Design review: a nanobody against an Actinomycetota DUF448 protein

The starting design is a 113-residue nanobody, and modelling finds no dependable way for it to sit on its target, a DUF448 domain-containing protein from Actinomycetota. All structures and outcomes here are computed rather than measured, so read every effect on binding as a prediction.

Target sequence (possibly one domain of the protein): MTTSDTRTAVPERTCIGCRRHRPQSEMIRCALSAHVATVSRTAAGRGAWLCSYECFRTAERKKAFERAWKASISAAIVRDLDEKVRFAFEGVIINMEQFSSTKG

Starting nanobody sequence: QVQLQESGGGLVQAGGSLRLSCAASGNTFSINAMGWYRQAPGKEREFVAAINRIGRTLYADSVKGRFTISRDNAKNTVYLQMNSLKPEDTAVYYCASFIQDYWGQGTQVTVSS

Predicted structure:
């Protein structure tokens, strides 16, 4: 299959925080396996996709992770994931303009 | 396209030190966070340490205080300084990026007792 073209088709995913559809290249994937939550495209388990740290906070507040993973999520797991998600979005240059369009 | 190449693995006695390097090449401008995972025989790959574009670091609890991750942006290279090594640290160590999910080939670290 192609391509020398940098415009490779990328699957879209729904952000569990804001519910918008984005190319997965603009998002992180969080997964829960064996009671360990991680940021990984390849880790086993159900994936939950996020487009920003703000969306992580929204997803936590709405219990969207528990719905997506069909599992209770301990406070310790949430705190560990919070640190990893914040880390993943700090200083990253991705297509973030759509997340900043509402600033005053 | 990004390629990641690990180096610096080897055999070391317990209590010793090794320094792993991960050189990134290709379109490295898009890489935001890089880190190290390790996989021991018969085990799942586990997170070790990571450093993001602004220099903030994360460590697995099992390596805190013994391992130090650092980054040389001019060389597009990430380093893992491993001190006070234990036999439990024996694994293949993989360099990886967080969001783009690029992976190196792995480098073997063996810690003898």
């Amino acid at each position: 299959m192609t391509t020398s073209d940098t415009r490779t088709a990328v699957p879209e995913r729904t952000c569990i925080g804001c519910r918008r559809h984005r190319p997965q290249s603009e998002m992180i994937r969080c997964a829960l396996s064996a009671h360990v939550a991680t940021v990984s495209r390849t880790a086993a388990g159900r994936g939950a996709w996020l487009c920003s740290y703000e969306c992580f906070r929204t997803a936590e507040r709405k219990k969207a992770f528990e719905r997506a993973w069909k599992a209770s999520i301990s406070a310790a797991i949430v705190r560990d994931l919070d640190e990893k998600v914040r880390f993943a979005f700090e200083g990253v240059i991705i297509n973030m303009e759509q997340f900043s369009s509402t600033k005053g | 396209q990004v390629q990641l190449q690990e180096s610096g693995g080897g055999l070391v006695q317990a209590g010793g030190s090794l320094r792993l390097s991960c050189a990134a090449s290709g379109n490295t401008f898009s890489i935001n966070a890089m880190g190290w995972y390790r996989q021991a025989p018969g085990k799942e790959r586990e997170f070790v340490a990571a450093i993001n574009r602004i220099g903030r670091t994360l460590y697995a609890d099992s390596v805190k205080g013994r391992f130090t991750i650092s980054r040389d942006n001019a060389k597009n290279t990430v380093y893992l300084q491993m001190n006070s090594l234990k036999p439990e640290d024996t694994a293949v160590y993989y360099c990886a990026s967080f969001i783009q999910d690029y992976w190196g080939q792995g480098t073997q670290v063996t810690v003898s007792s």

Residues are numbered sequentially along each chain, not by an antibody scheme. Every mutation is in the binder, and each candidate is built on and compared with the working design, the best one so far.

The binder bearing N52T, in CDR2, is predicted to underperform the starting design. Threonine keeps the position small and polar but trades an amide for a branched side chain with a hydroxyl. Neither version settles on the target, so no contact explains the difference, and N52 stays.

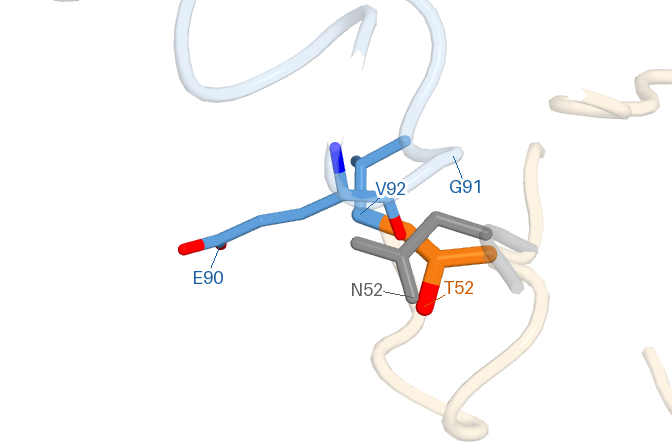
N52T near target E90, G91 and V92, with the old binder laid onto the new pose; in the close-ups the old side chain is gray, the new one orange and target residues blue. Each close-up shows one of several predicted models, with close polar atoms joined by dashes; the text goes by what most predictions agree on, which may be fewer bonds.

The candidate combining L58Y in CDR2 with F98N and I99F in CDR3 is one to drop, as it is expected to bind worse. It adds rings at binder positions 58 and 99 and removes one at 98. The pose remains uncertain, and the loss cannot be assigned to any single mutation.

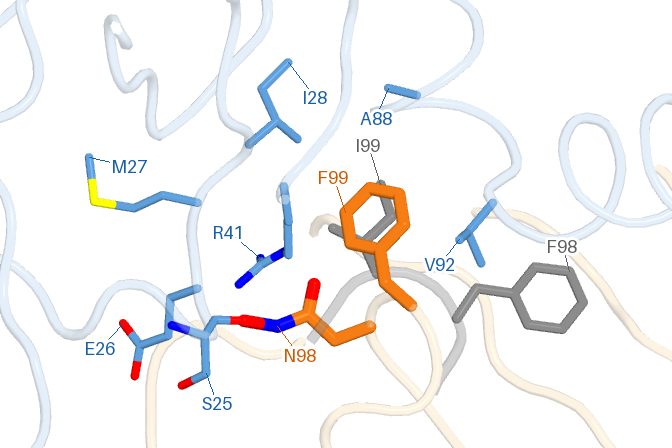
I99F and F98N near target M27, I28, R41 and A88, with the old binder laid onto the new pose.

For I51L and L58M in CDR2 together with D101W in CDR3, the binding outlook is likely neutral. The first two exchange similar hydrophobic side chains, while the third replaces an acid with a large ring. There is still no reliable pose to interpret, and the starting design remains the working design.

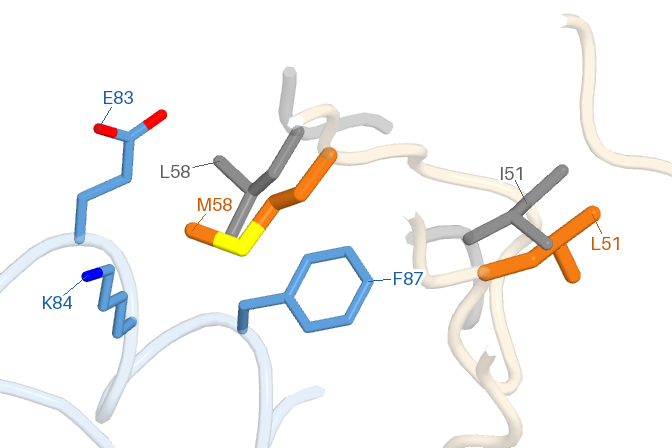
L58M and I51L, with target E83, K84 and F87.

The calculation for I99V in CDR3 gives tighter binding. The nanobody now takes up a defined pose, with V99 resting against I28 in a target strand. Valine is isoleucine less one methyl group, so a plausible reading is that this hydrophobic spot suits a compact side chain and lets the loop seat. The mutation joins the working design.

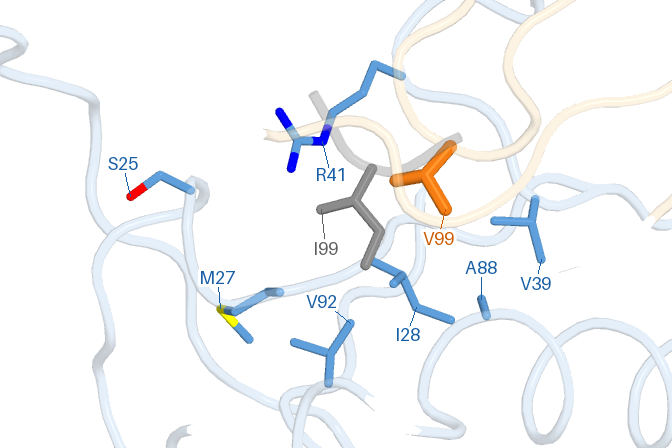
I99V, with target residues including M27, I28, V39 and A88.

With I54V in CDR2, interaction with the target should be essentially unaffected. Both side chains lie against E90 in a target loop, which suggests that the extra methyl group adds little there. The working design keeps I54.

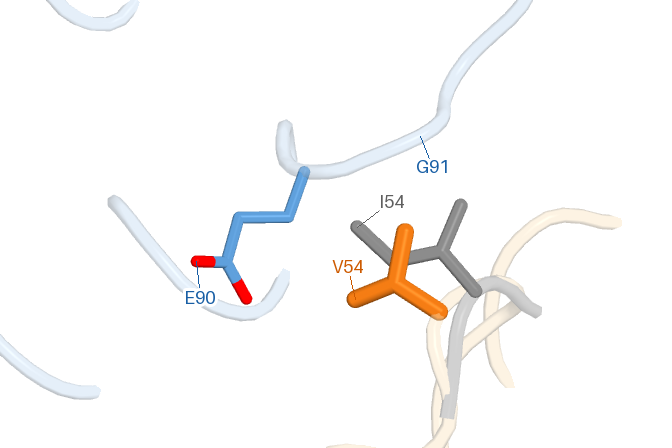
I54V beside target E90 and G91.

The binder bearing N52D is predicted to fall far behind the working design. Binder N52 rests against target F87 and hydrogen bonds both to that residue's backbone and to E90; with aspartate, the pose is no longer dependable. Aspartate has nearly the same shape, but it lacks the amide's hydrogen bond donor and would put a negative charge beside E90. Either could account for the loss, and N52 is retained.

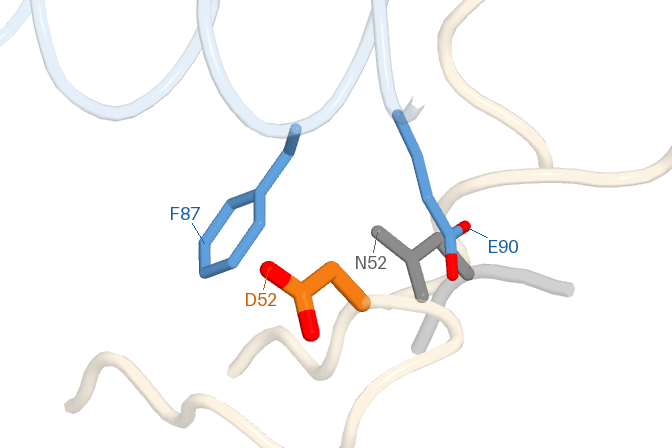
N52D with target F87 and E90.

The F98Y candidate, in CDR3, is a keeper, with better predicted binding. Phenylalanine contacts target F87, whereas tyrosine lies against V39 and A88 as well, spanning a strand and a helix of the target. No hydrogen bond appears for the added hydroxyl, so the gain probably comes from a fuller fit of the ring against this nonpolar patch.

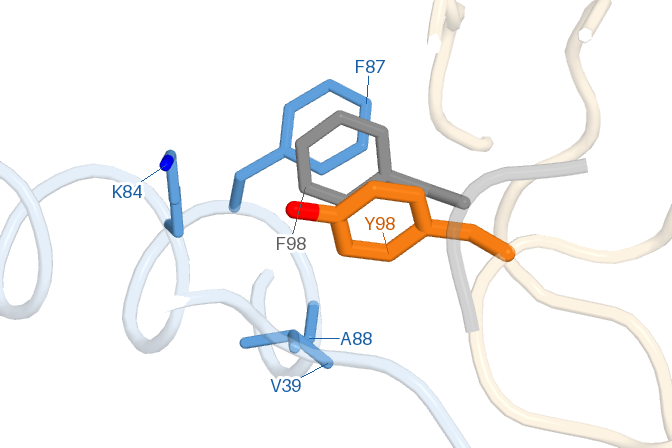
F98Y among target V39, K84, F87 and A88.

For N52F, the binding outlook is likely to be strongly negative. The hydrogen bonds from binder N52 to the target's F87 backbone and E90 are gone, along with any settled pose. A phenyl ring cannot make those bonds and is probably too bulky for the space. With threonine and aspartate also faring worse, the position appears to need the particular reach and bonding pattern of asparagine, which stays.

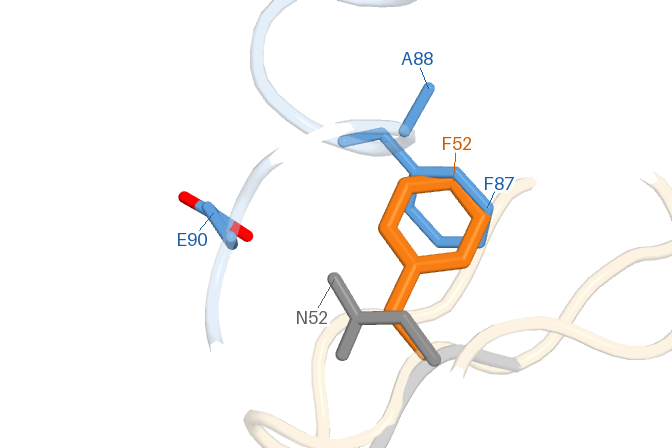
N52F near target F87, A88 and E90, with the variant laid onto the earlier design's pose.

Tighter binding is computed for G55L in CDR2. Neither glycine nor leucine makes lasting contact with the target, but the interface changes elsewhere. Binder F29 and R53 now reach target I93 and binder N32 meets G91, while binder D101 leaves target R41. Replacing a flexible glycine may reshape or steady CDR2 so that it and CDR1 lie closer to the target loop, although the contacts do not establish this. L55 is carried forward.

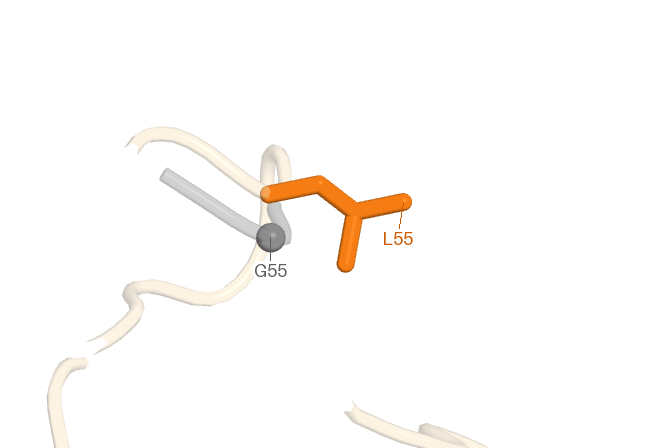
G55L, with no target residue close enough to be drawn.

With R53K in CDR2, interaction with the target is expected to be disfavoured. Arginine lies against target I93, while lysine makes no persistent contact. Both are positive, so the difference more likely lies in arginine's longer reach and flat guanidinium group, which can rest on a hydrophobic side chain. R53 stays.

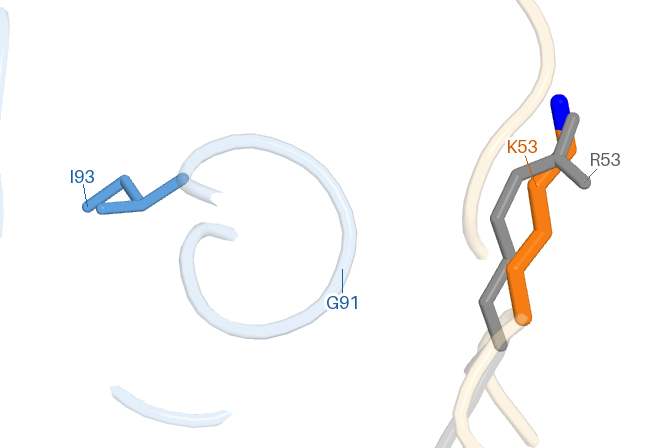
R53K near target G91 and I93.

The binder bearing F29Y and M34L in CDR1 and I54V in CDR2 is predicted to outperform the working design. The contacts do not explain why. Y29 only grazes target I93, where phenylalanine sat more firmly, and binder R53 also loosens its hold on I93. Position 34 stays clear of the target with either side chain, and V54 meets E90 as isoleucine did. I54V alone was neutral in an earlier design, but that does not isolate a cause here, so all three mutations go forward as a set.

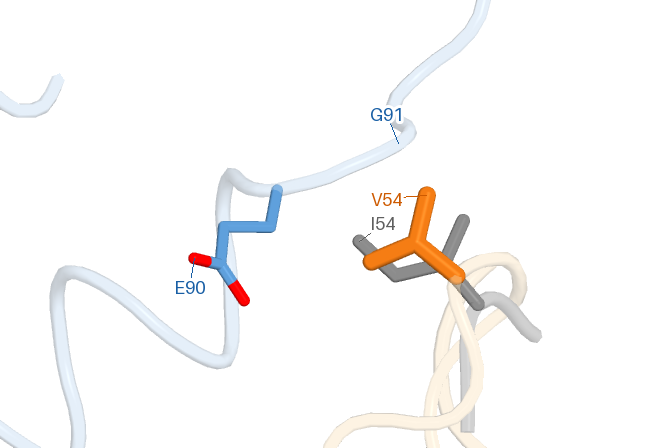
I54V next to target E90 and G91.

The candidate with Y29T and N32K in CDR1 and L58M in CDR2 is expected to bind worse and is dropped. Binder N32 hydrogen bonds to the backbone of target A88 and E90 and lies against G91 and V92; lysine keeps only the V92 contact. T29 gives up the light touch on I93, and M58 holds target E83 and F87 but loses K84. The pose shifts, bringing binder V99 against target V39 and binder Q100 against S40, with a hydrogen bond. These gains apparently fail to compensate. The lost backbone bonds are a reasonable suspect, but no single mutation can be blamed.

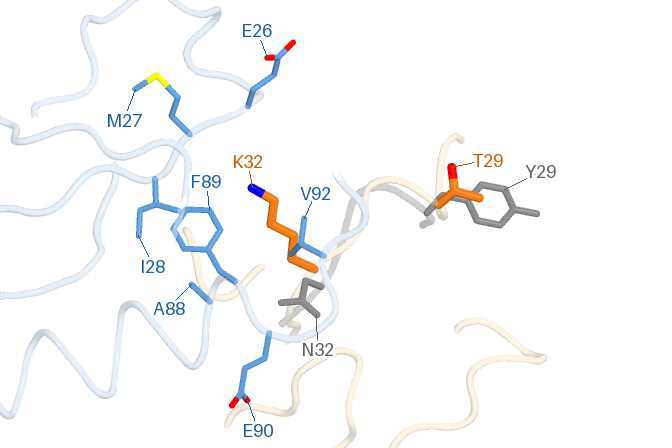
N32K and Y29T, with target residues including I28, A88, F89, E90 and V92.

For Y98K, the predicted binding outlook is sharply negative. Tyrosine covers target V39, F87 and A88, whereas the lysine candidate has no reliable pose. A thin, flexible, charged side chain is a poor substitute on a nonpolar patch. Since phenylalanine also supports a defined pose, the aromatic ring seems to be the key feature, and Y98 is kept.

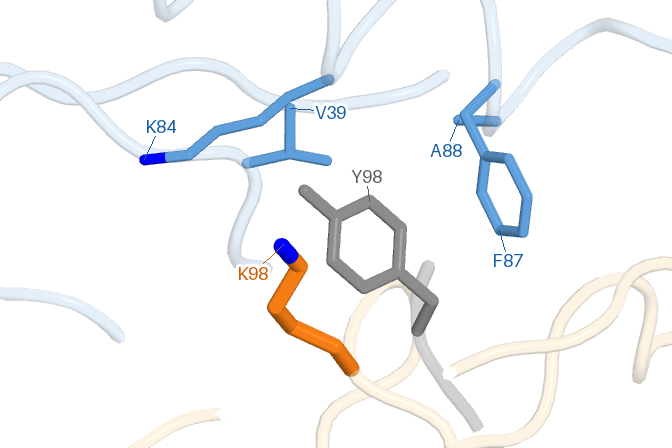
Y98K among target V39, K84, F87 and A88.

Weaker binding is computed for R53A. In the working design, arginine only brushes target G91 and I93, and alanine is too short to keep even that. Together with the lysine result, this suggests that arginine is useful at the edge of the interface, though such faint contacts may not be the whole explanation. It remains in place.

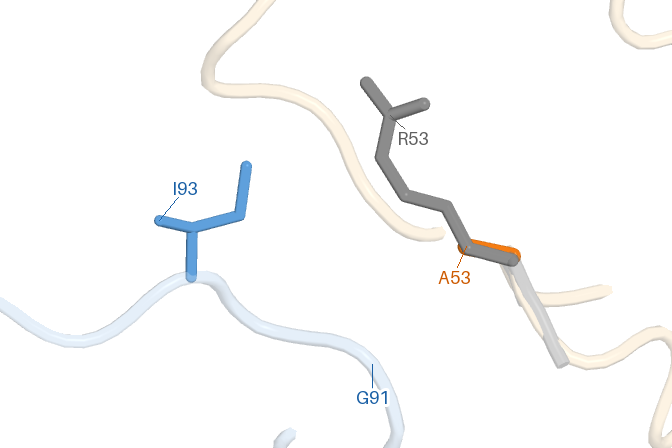
R53A near target G91 and I93.

With L58Q in CDR2, interaction with the target is predicted to be strongly disfavoured. Leucine lies along a target helix against E83, K84 and F87, while glutamine keeps only F87. Although E83 and K84 are charged, their side chains have hydrocarbon stems, and these probably form a surface with the F87 ring that suits leucine better than a polar amide. L58 stays.

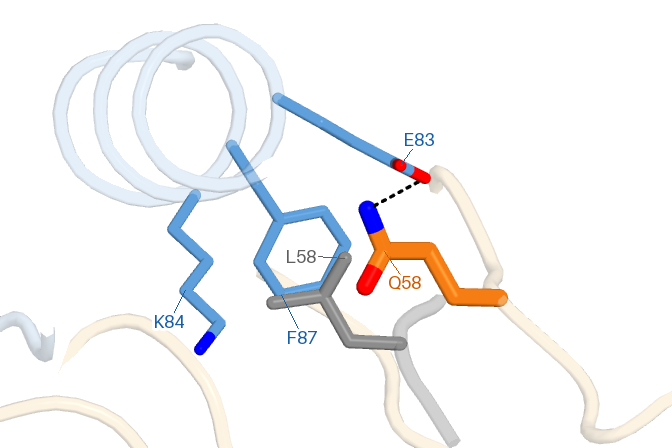
L58Q against target E83, K84 and F87.

The binder bearing L58V is predicted to perform far below the working design. Valine likewise keeps target F87 and loses E83 and K84, and binder Y98 also comes away from target V39. Hydrophobicity alone therefore seems insufficient: valine is shorter and branches nearer the backbone, so it probably cannot span the helix face. The mutation is not kept.

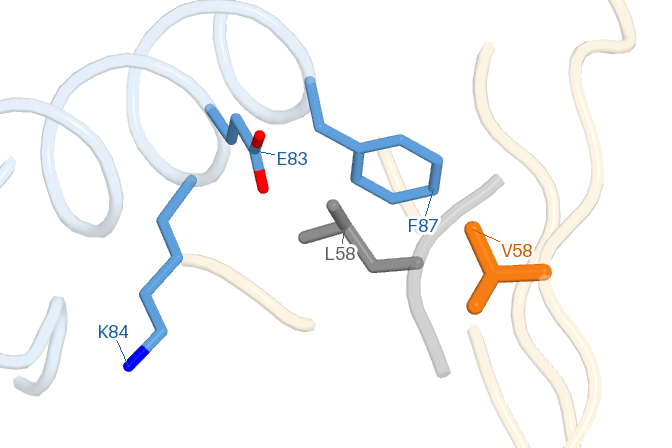
L58V against target E83, K84 and F87.

The best design overall is the working design carrying F29Y, M34L, I54V, G55L, F98Y and I99V. It is predicted to bind far better than the start, and its interface is modelled with confidence.

Final nanobody sequence: QVQLQESGGGLVQAGGSLRLSCAASGNTYSINALGWYRQAPGKEREFVAAINRVLRTLYADSVKGRFTISRDNAKNTVYLQMNSLKPEDTAVYYCASYVQDYWGQGTQVTVSS

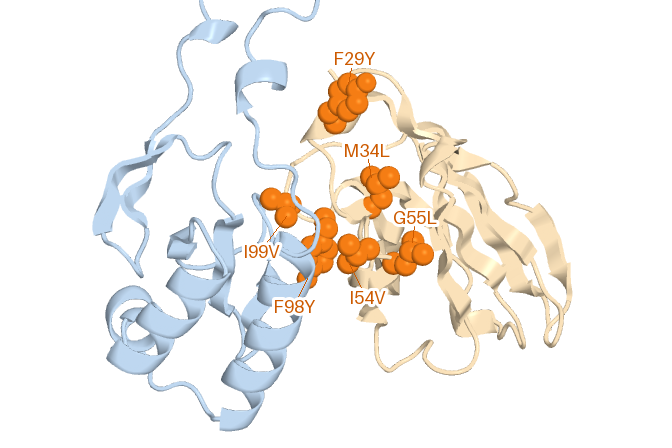
The whole final complex, with the target pale blue, the binder pale orange and side chains that differ from the start shown as orange spheres.

The predictions favor a binder built around target F87, the helix that carries it and the loop that follows. Binder A33, A50, N52, L58 and Y98 all meet F87. Position 58 does best with leucine, nonpolar and long enough to reach target E83 and K84. Position 98 calls for an aromatic ring, preferably tyrosine, across target V39, F87 and A88, and position 99 for a compact valine against I28 and A88.

On the polar side, the models favor asparagine at binder position 52, bonding to the target's F87 backbone and E90. Binder N32 bonds to the backbone of A88 and E90, and binder R56 forms a salt bridge with E90, although N32 was changed only in combination and R56 not at all. Position 54 accepts valine or isoleucine against E90, arginine is preferred at 53, and leucine beats glycine at 55 without any steady contact of its own. The changes the predictions count most heavily against are an acid or a bulky ring at 52, lysine in place of the ring at 98, and a polar or shortened side chain at 58.